Interviewer: The target is the KilA-N DNA-binding domain-containing protein from Chlorobium limicola.

Target sequence: MSISPKTIKTTAWIVMNQEAHGMIQHDDIIKADQIQNLIFTIRGVQVMIDRDLAAVYGVENKRLNEQVKRNVERFPEAFRFQLTNEEKAELVANCDRFESLKHSTVNPYAFTEQGISMLSAVLRSNIAVKVSIQIMNAFVQMRRFIQDNAKLFERLELVERRQLIFASETEKNFEKVFQALERRHKPPEQGIFYNKPEPSRCLKN

Starting minibinder: MPTAAELRGFGLTPEEERLYDARLDNLFELQEINDAIDDEDDIDPDILDRILDLQTEFMENVFDPDADVDESIAEMREILNRQ

A model of the two together, with the target as the first chain:
């Protein structure tokens, strides 16, 4: 028996923000610092999920997606893309506020910086412009934070590589034992090895 | 925690990143304009609608290297000064 690790290519910054809904209802305009916690990395790009955008704009998710559909030619895949089932499952697994998506028949959409800027134009309201400025500031602040701390993040990557090398050697030892005990078969499609080398508050992989 | 490769992937091309960084002052100017609007009680609704049009145009064009977003900001400031 082999339990191969599922490699999750999606990165998510997962933040417990149970007050995000309340902040829009109780505060004037959400600020960039609060929005940074809603930014995920999916497919190697920073995005926000349509439900979070709708909440931040103070509109229903259905209305947001209807406006995008009416302007779909302005939203190429580089601006907006729909999550796969695997990406949705990872999002739900790592973020309690998306639990209701587990049983939804429609996967959420992710918007990049370009998509969010275009969405502001499509919504055309004073609140949408003000909120979009804060969202863009949050993306800038996150980029600058990461750039200012690039050396630290590079050291974390080196630690992850060292842990991956150790895990690979452990996996080879299991393969030697496994092959000695069992006949060759095509391995089944598999789940993941049992741990992630770096438990993360928001990390994918 | 994102990897080093993921830290560099913000969904923008390098040219878009440079353009957006150069336009950070314009984002702060938009915030100042919104603050000025919020501080005024008696702004003409037609002026507010024109400013919204200009802000919408900025948001459509912030990643377009050929667009002149400074002109939109300058017009918004002039409109508010004449109120």
């Amino acid at each position: 028996m082999s339990i191969s690790p599922k490699t999750i290519k999606t990165t998510a910054w997962i933040v417990m923000n149970q007050e995000a809904h309340g902040m829009i209802q109780h505060d004037d305009i959400i600020k960039a610092d609060q929005i940074q916690n809603l930014i995920f990395t999916i497919r190697g790009v920073q995005v926000m999920i349509d439900r979070d955008l709708a909440a931040v704009y103070g509109v229903e998710n259905k209305r947001l997606n209807e406006q995008v559909k009416r302007n779909v030619e302005r939203f190429p895949e580089a601006f907006r893309f729909q999550l796969t089932n695997e990406e949705k499952a990872e999002l739900v697994a790592n973020c309690d506020r998306f639990e209701s998506l587990k049983h939804s028949t429609v996967n959420p959409y992710a918007f990049t910086e370009q998509g969010i800027s275009m969405l502001s134009a499509v919504l055309r309201s004073n609140i949408a412009v003000k909120v979009s400025i804060q969202i863009m500031n949050a993306f800038v602040q996150m980029r600058r934070f990461i750039q200012d701390n690039a050396k630290l993040f590079e050291r974390l990557e080196l630690v992850e590589r060292r842990q991956l090398i150790f895990a690979s050697e452990t996996e080879k030892n299991f393969e030697k034992v496994f092959q000695a005990l069992e006949r060759r078969h095509k391995p089944p499609e598999q789940g993941i090895f049992y741990n992630k080398p770096e438990p993360s508050r928001c990390l994918k992989n | 925690m994102p990897t080093a490769a993921e830290l560099r992937g913000f969904g923008l091309t390098p040219e878009e990143e440079r353009l957006y960084d150069a336009r950070l002052d314009n984002l702060f100017e938009l915030q100042e304009i919104n603050d000025a609007i919020d501080d005024e009680d008696d702004i003409d609704p037609d002026i507010l609608d024109r400013i919204l049009d200009l802000q919408t145009e900025f948001m459509e064009n912030v990643f377009d290297p050929d667009a002149d977003v400074d002109e939109s900001i300058a017009e918004m400031r002039e409109i508010l000064n004449r109120q």

Designer: All structures and binding effects here are model predictions, not experimental findings.

Interviewer: The first candidate edits binder Tyr20 to Trp. Is predicted binding stronger or weaker?

Designer: Stronger. In helix 2, tyrosine only grazes the target, whereas tryptophan rests against target Met136, Val140 and Arg143. The larger ring probably buries more nonpolar surface. This becomes the running best.

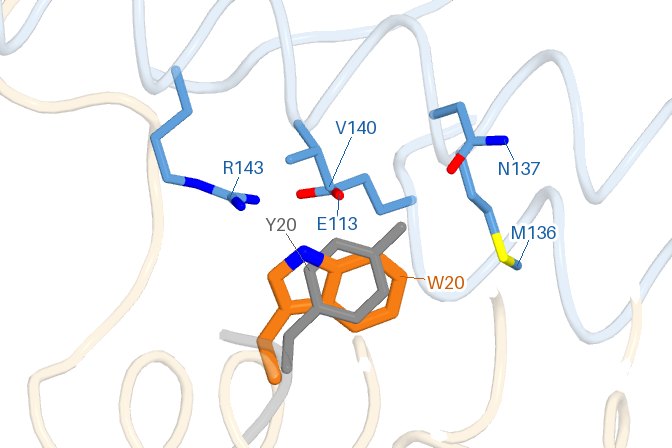
Tyr20 to Trp near target Met136, Val140 and Arg143, with the old side chain gray, the new one orange and target residues blue. Throughout, dashed lines are the polar contacts of just the one model drawn; only those that persist from model to model count as bonds in the text.

Interviewer: Do Leu7 to Val, Thr56 to Leu and Phe63 to Gln weaken or strengthen predicted binding?

Designer: They weaken it greatly, leaving no reliable pose. Leu7 had touched target Ile146 and Phe153, Thr56 target Ala121 and Arg124, and Phe63 target Glu113, Gln114, Ser117 and Met136. Losing that ring may hurt, but the edits can't be separated.

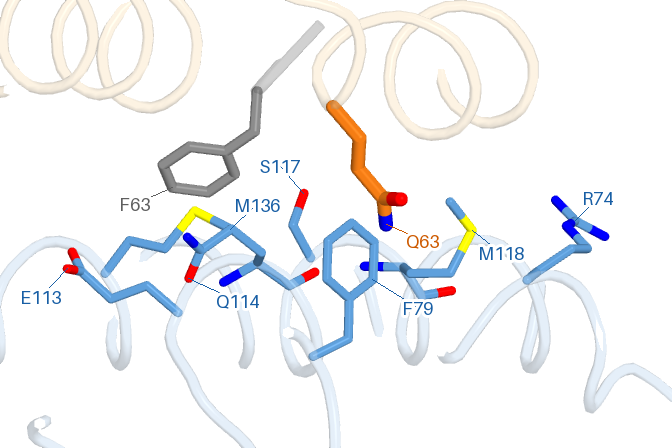
Phe63 to Gln, laid onto the earlier pose, near target Glu113, Gln114, Ser117 and Met136.

Interviewer: How do Phe10 to Glu, Leu52 to Phe and Glu60 to Lys affect the modelled association?

Designer: They weaken it sharply, again with no trustworthy pose. Glutamate replaces a ring lying against target Phe139, Met142 and Ile146, phenylalanine adds bulk by target Arg124, and lysine reverses the charge that paired with target Arg74. Any could contribute.

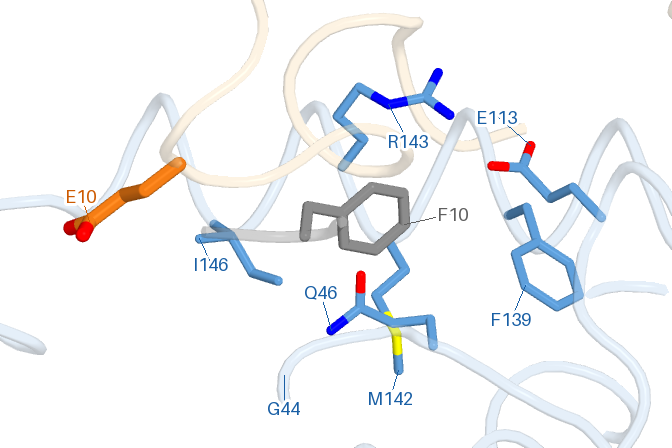
Phe10 to Glu, laid onto the earlier pose, near target Phe139, Met142 and Ile146.

Interviewer: Do Trp20 to Arg, Phe28 to Val and Gln31 to Asn make a weaker predicted binder?

Designer: No, a stronger one, and the new running best. Arg20 gives up target Met136 and Arg143 but keeps Val140 and forms a salt bridge with Glu113. Val28 makes no lasting contact, and Asn31 settles against target Ile133. Binder Glu17 also pairs with target Arg143, so complementary charges may explain the shared gain.

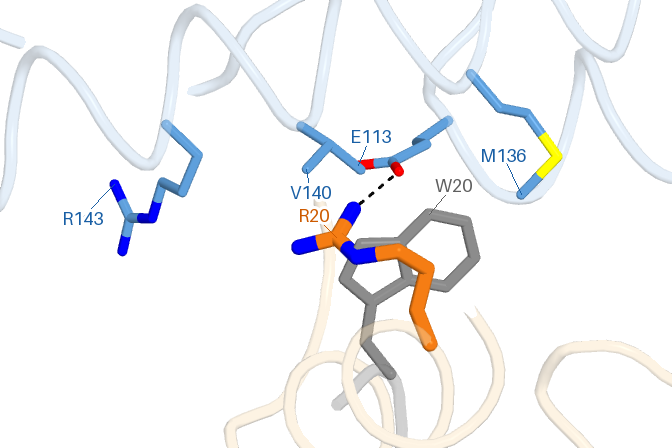
Trp20 to Arg near target Glu113, Val140 and Arg143.

Interviewer: Do Ala4 to Pro, Phe10 to Tyr and Thr56 to Ala raise, lower or preserve predicted binding?

Designer: They raise it, and all carry forward. Loop residue Phe10 by now lies against target Arg43, Val45, Glu77 and Phe81. Tyrosine keeps those contacts and adds hydrogen bonds to Arg43 and Glu77, a plausible but unisolated benefit. Pro4 stays off the interface, while Ala56 keeps target Ala121 and releases Arg124.

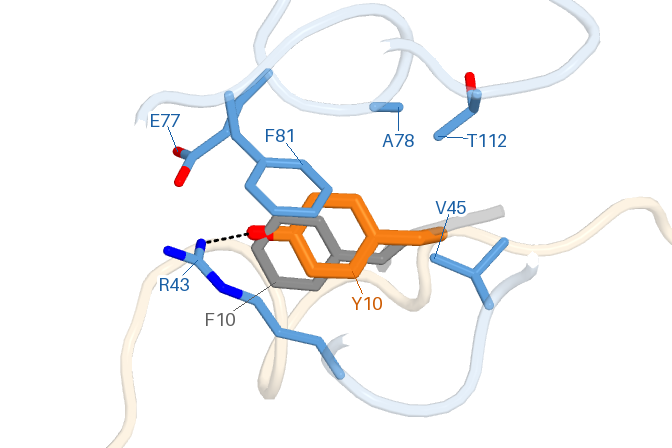
Phe10 to Tyr near target Arg43, Val45, Glu77 and Phe81.

Interviewer: True or false: Tyr10 to Val strengthens predicted binding.

Designer: False; it gets weaker. Valine merely brushes target Val45 and Gln46, the hydrogen bonds disappear and the binder shifts. The site seems to need a ring's reach.

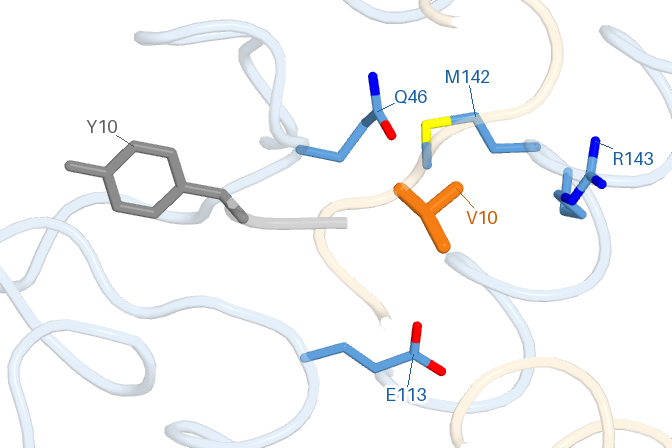
Tyr10 to Val near target Gln46 and Arg143, with the old binder laid onto the new pose.

Interviewer: With Asp38 to His, Gln55 to Ala and Glu60 to Ile, is computed binding stronger or weaker?

Designer: Weaker, and the pose moves. Asp38 had bonded to target Asn126 and Lys130, Gln55 to Asn126, and Glu60 to Arg74. Ile60 gains contact with target Ala121, apparently too little to replace those polar links.

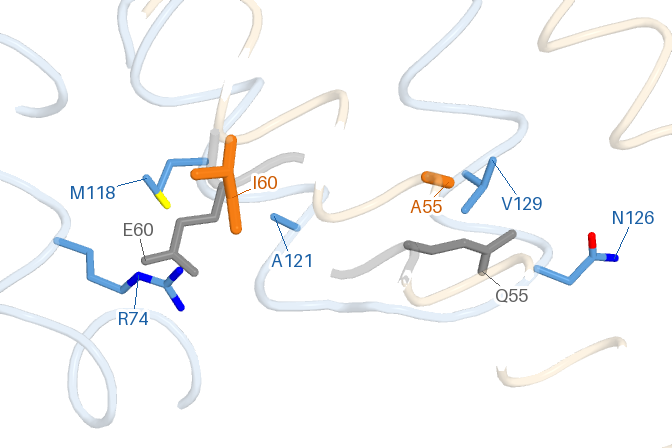
Glu60 to Ile and Gln55 to Ala near target Arg74, Ala121, Asn126 and Val129.

Interviewer: Does Leu12 to Pro weaken or strengthen predicted binding?

Designer: Neither; it's about steady. Both side chains touch target Gln114, so this loop seems to tolerate proline. The running best keeps leucine.

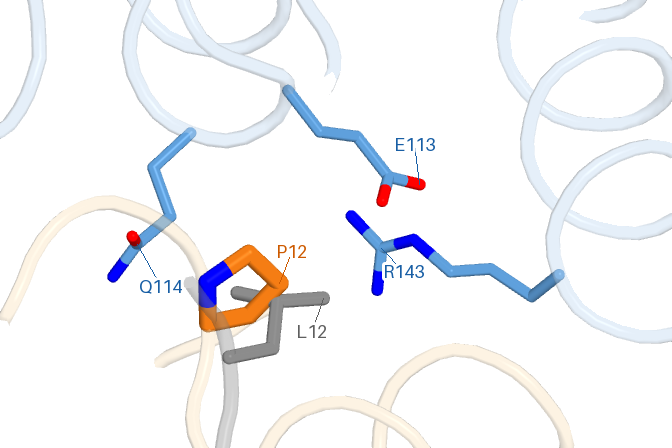
Leu12 to Pro near target Gln114.

Interviewer: What do Arg20 to Tyr, Leu27 to Gln and Phe63 to Tyr do to the modelled association?

Designer: They weaken it considerably. Both tyrosines hydrogen-bond to target Glu113, but Arg20's salt bridge is gone. Polar Gln27 leaves target Val129 and Ile133 for Met136, and as the binder shifts, its Tyr10 loses target Arg43. The new bonds apparently don't cover those losses.

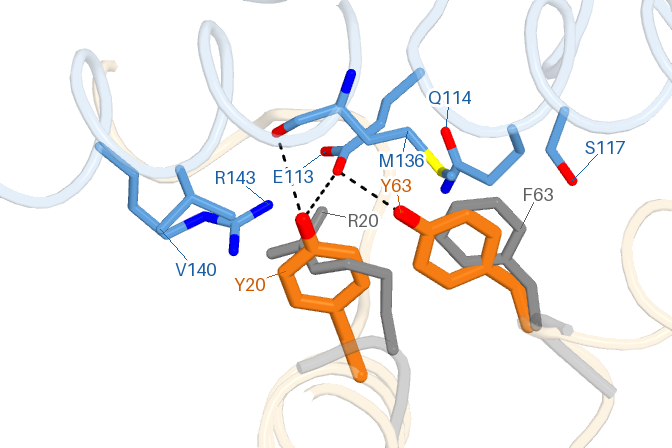
Phe63 to Tyr and Arg20 to Tyr near target Glu113, Met136 and Val140.

Interviewer: Does Leu52 to Val make a weaker predicted binder?

Designer: Yes, weaker. This helix 3 residue still touches target Arg124, Ser125 and Asn126, but binder Asp35, Asp38 and Asp49 lose bonds to target Lys130, Asn126 and Arg124, respectively. Leucine's length may hold those neighbours in position.

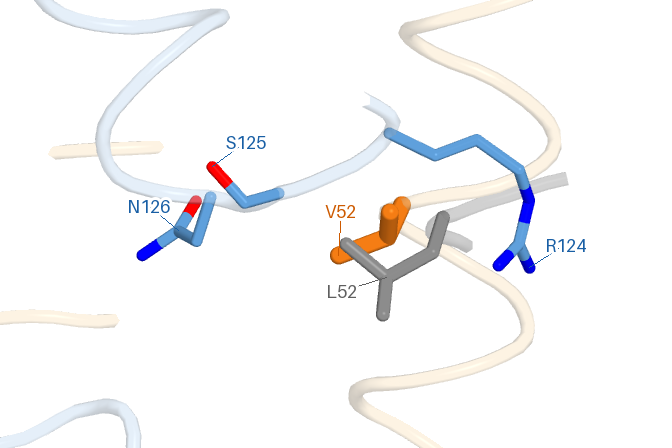
Leu52 to Val beside target Arg124, Ser125 and Asn126.

Interviewer: Do Glu16 to Gln, Val62 to Leu and Phe63 to Tyr raise, lower or preserve computed binding?

Designer: They raise it, giving a new running best. Gln16 skims target Gln114, as glutamate did. Where valine only brushed target Ser117, Leu62 reaches nonpolar Met136, and Tyr63 adds a hydrogen bond to target Glu113. Tyr63 also appeared in a much poorer candidate, so its company evidently matters.

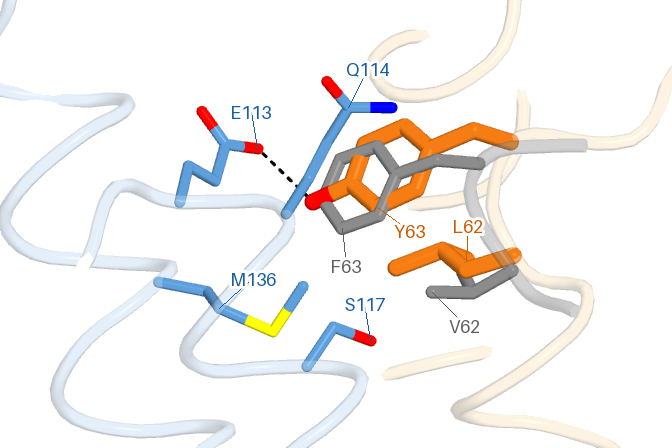
Phe63 to Tyr and Val62 to Leu near target Glu113 and Met136.

Interviewer: True or false: Leu48 to Asp, Leu52 to Val and Ser72 to Leu strengthen predicted binding.

Designer: False; it weakens. Asp48 hardly reaches target Asn126, Leu72 stays clear, and binder Leu27, Leu30 and Asn34 lose contacts. Val52 keeps its partners but is a likely contributor, having hurt on its own.

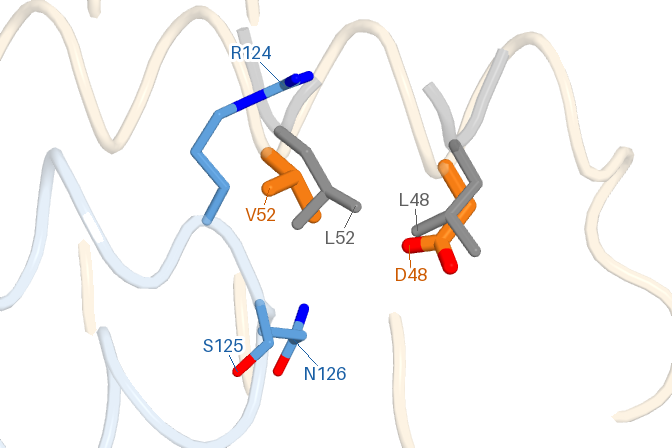
Leu52 to Val and Leu48 to Asp near target Arg124, Ser125 and Asn126.

Interviewer: With Glu6 to Ala, Asp35 to Glu and Gln55 to Met, is modelled binding stronger or weaker?

Designer: Far weaker, in a different pose. Position 35 trades its salt bridge with target Lys130 for contact with Val129, and position 55 moves from target Val129 to Met118. Position 6 stays off the interface. These contacts don't reveal which edit drives the move.

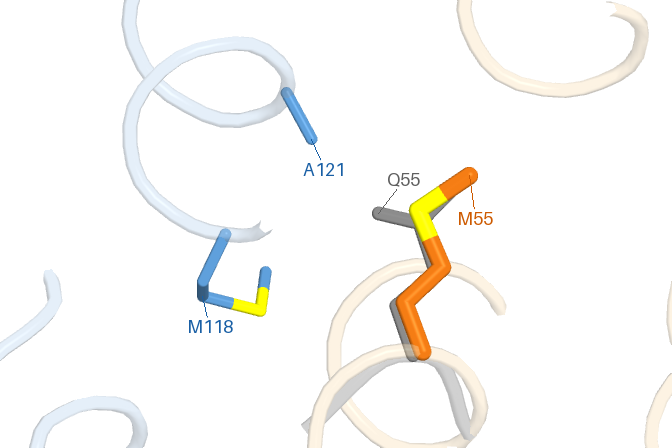
Gln55 to Met near target Met118 and Ala121, with the old binder laid onto the new pose.

Interviewer: Does Asp38 to Met weaken or strengthen predicted binding?

Designer: It weakens it greatly. Methionine lies along target Arg124, Ser125, Asn126 and Val129, but loses the hydrogen bond to Asn126 and the salt bridge to Lys130, and the binder shifts. Together with the histidine candidate, this suggests the negative charge matters.

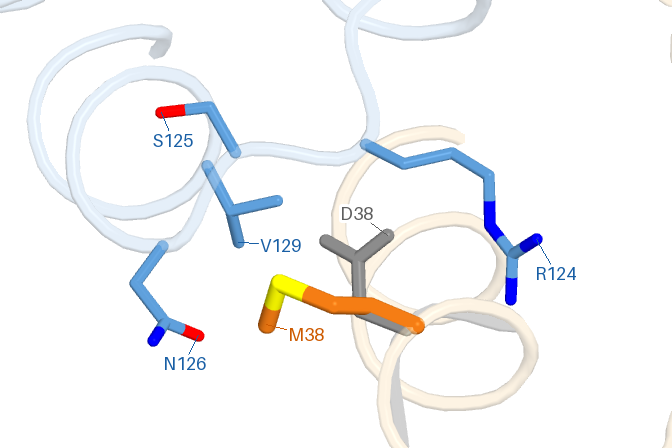
Asp38 to Met near target Arg124, Asn126 and Val129, with the old binder laid onto the new pose.

Interviewer: How does Leu24 to Asp affect the computed association?

Designer: It weakens it. Aspartate still touches target Val140 and pairs with Arg143, but sits near the similarly charged Glu113. The pose shifts, and binder Glu17 and Arg20 lose their salt bridges. A charge here seems to disrupt the existing pairs.

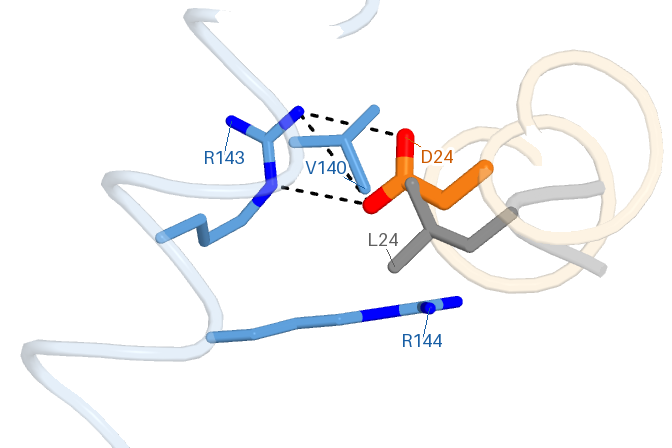
Leu24 to Asp near target Val140 and Arg143, with the old binder laid onto the new pose.

Interviewer: Do Tyr10 to Asn, Asn31 to Met and Gln55 to Phe make a weaker predicted binder?

Designer: Yes, much weaker, and differently docked. Asn10 replaces tyrosine's contacts with a backbone hydrogen bond to target Gln46. Met31 leaves target Ile133, Phe55 leaves target Val129, and both reach target Ser117. Losing the ring probably contributes, as with valine.

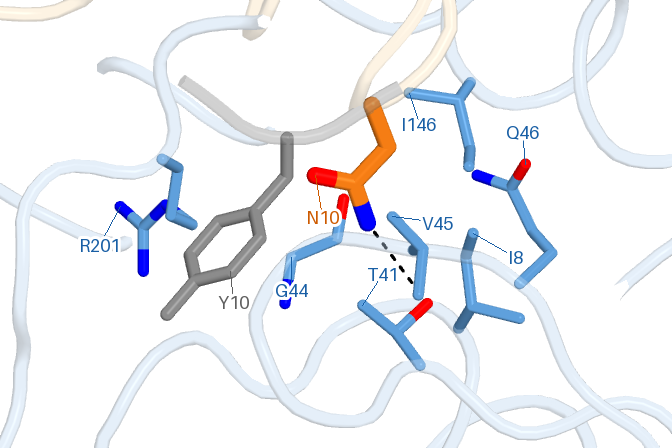
Tyr10 to Asn near target Val45 and Gln46, with the old binder laid onto the new pose.

Interviewer: Do Leu12 to Gln, Glu17 to Lys and Arg20 to His raise, lower or preserve predicted binding?

Designer: They lower it sharply. The salt bridges to target Arg143 and Glu113 vanish, and Lys17 lands near target Arg144, where it is probably repelled. In the shifted pose, Gln12 leaves target Gln114 for Arg143 and Gln147.

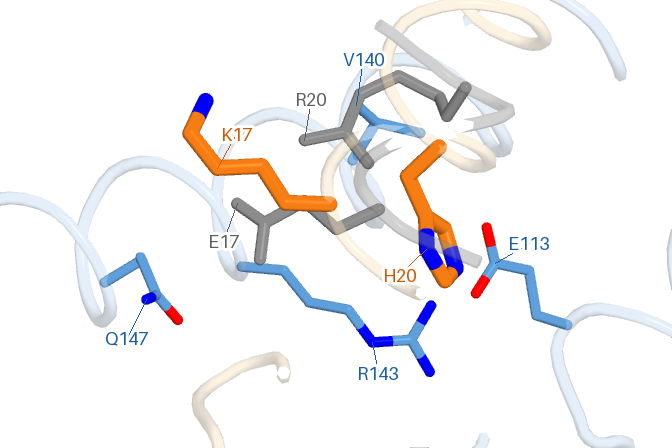
Arg20 to His and Glu17 to Lys near target Glu113, Val140 and Arg143, with the old binder laid onto the new pose.

Interviewer: True or false: Leu12 to Ile, Glu17 to Gln and Gln55 to Met strengthen modelled binding.

Designer: False; it gets far weaker, and the pose shifts. Ile12 and Met55 still touch target Gln114 and Val129, respectively. Gln17 touches target Arg143 without a salt bridge, making the lost charge a suspect, though it isn't isolated.

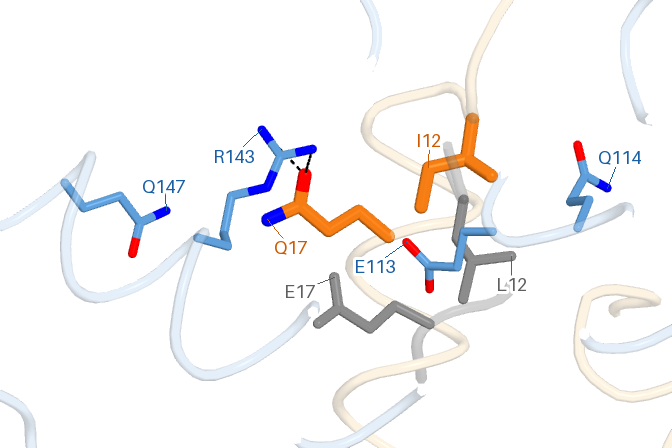
Leu12 to Ile and Glu17 to Gln near target Gln114 and Arg143.

Interviewer: Which design is best overall?

Designer: The one that added Gln16, Leu62 and Tyr63, while retaining Pro4, Tyr10, Arg20, Val28, Asn31 and Ala56. It is predicted to bind far better than the start, with a confidently modelled interface.

Final sequence: MPTPAELRGYGLTPEQERLRDARLDNLVELNEINDAIDDEDDIDPDILDRILDLQAEFMENLYDPDADVDESIAEMREILNRQ

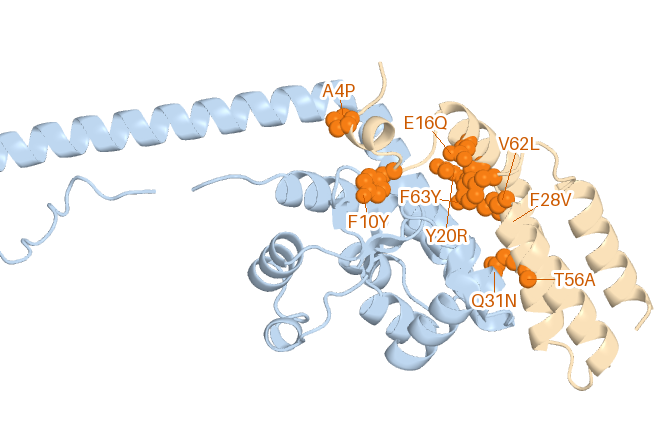
The final complex, with the target pale blue, the binder pale orange and side chains that differ from the start as orange spheres.

Interviewer: What does this target want from a binder?

Designer: The predictions favor tyrosine at binder position 10, reaching target Arg43 and Glu77, and an acid at 38 for target Asn126 and Lys130. They favor leucine at 24 against target Val140 and at 52 against the target's Arg124 loop.

With less certainty, since the edits came in groups, they favor binder Glu17, Arg20, Asp35 and Glu60 opposite target Arg143, Glu113, Lys130 and Arg74, respectively. The same goes for nonpolar residues at 27 and 62 against target Ile133 and Met136, and a ring at 63 beside target Glu113.

They argue against shrinking positions 10 or 52, putting an acid at 24, and neutralizing or reversing paired charges, even in exchange for new nonpolar contacts.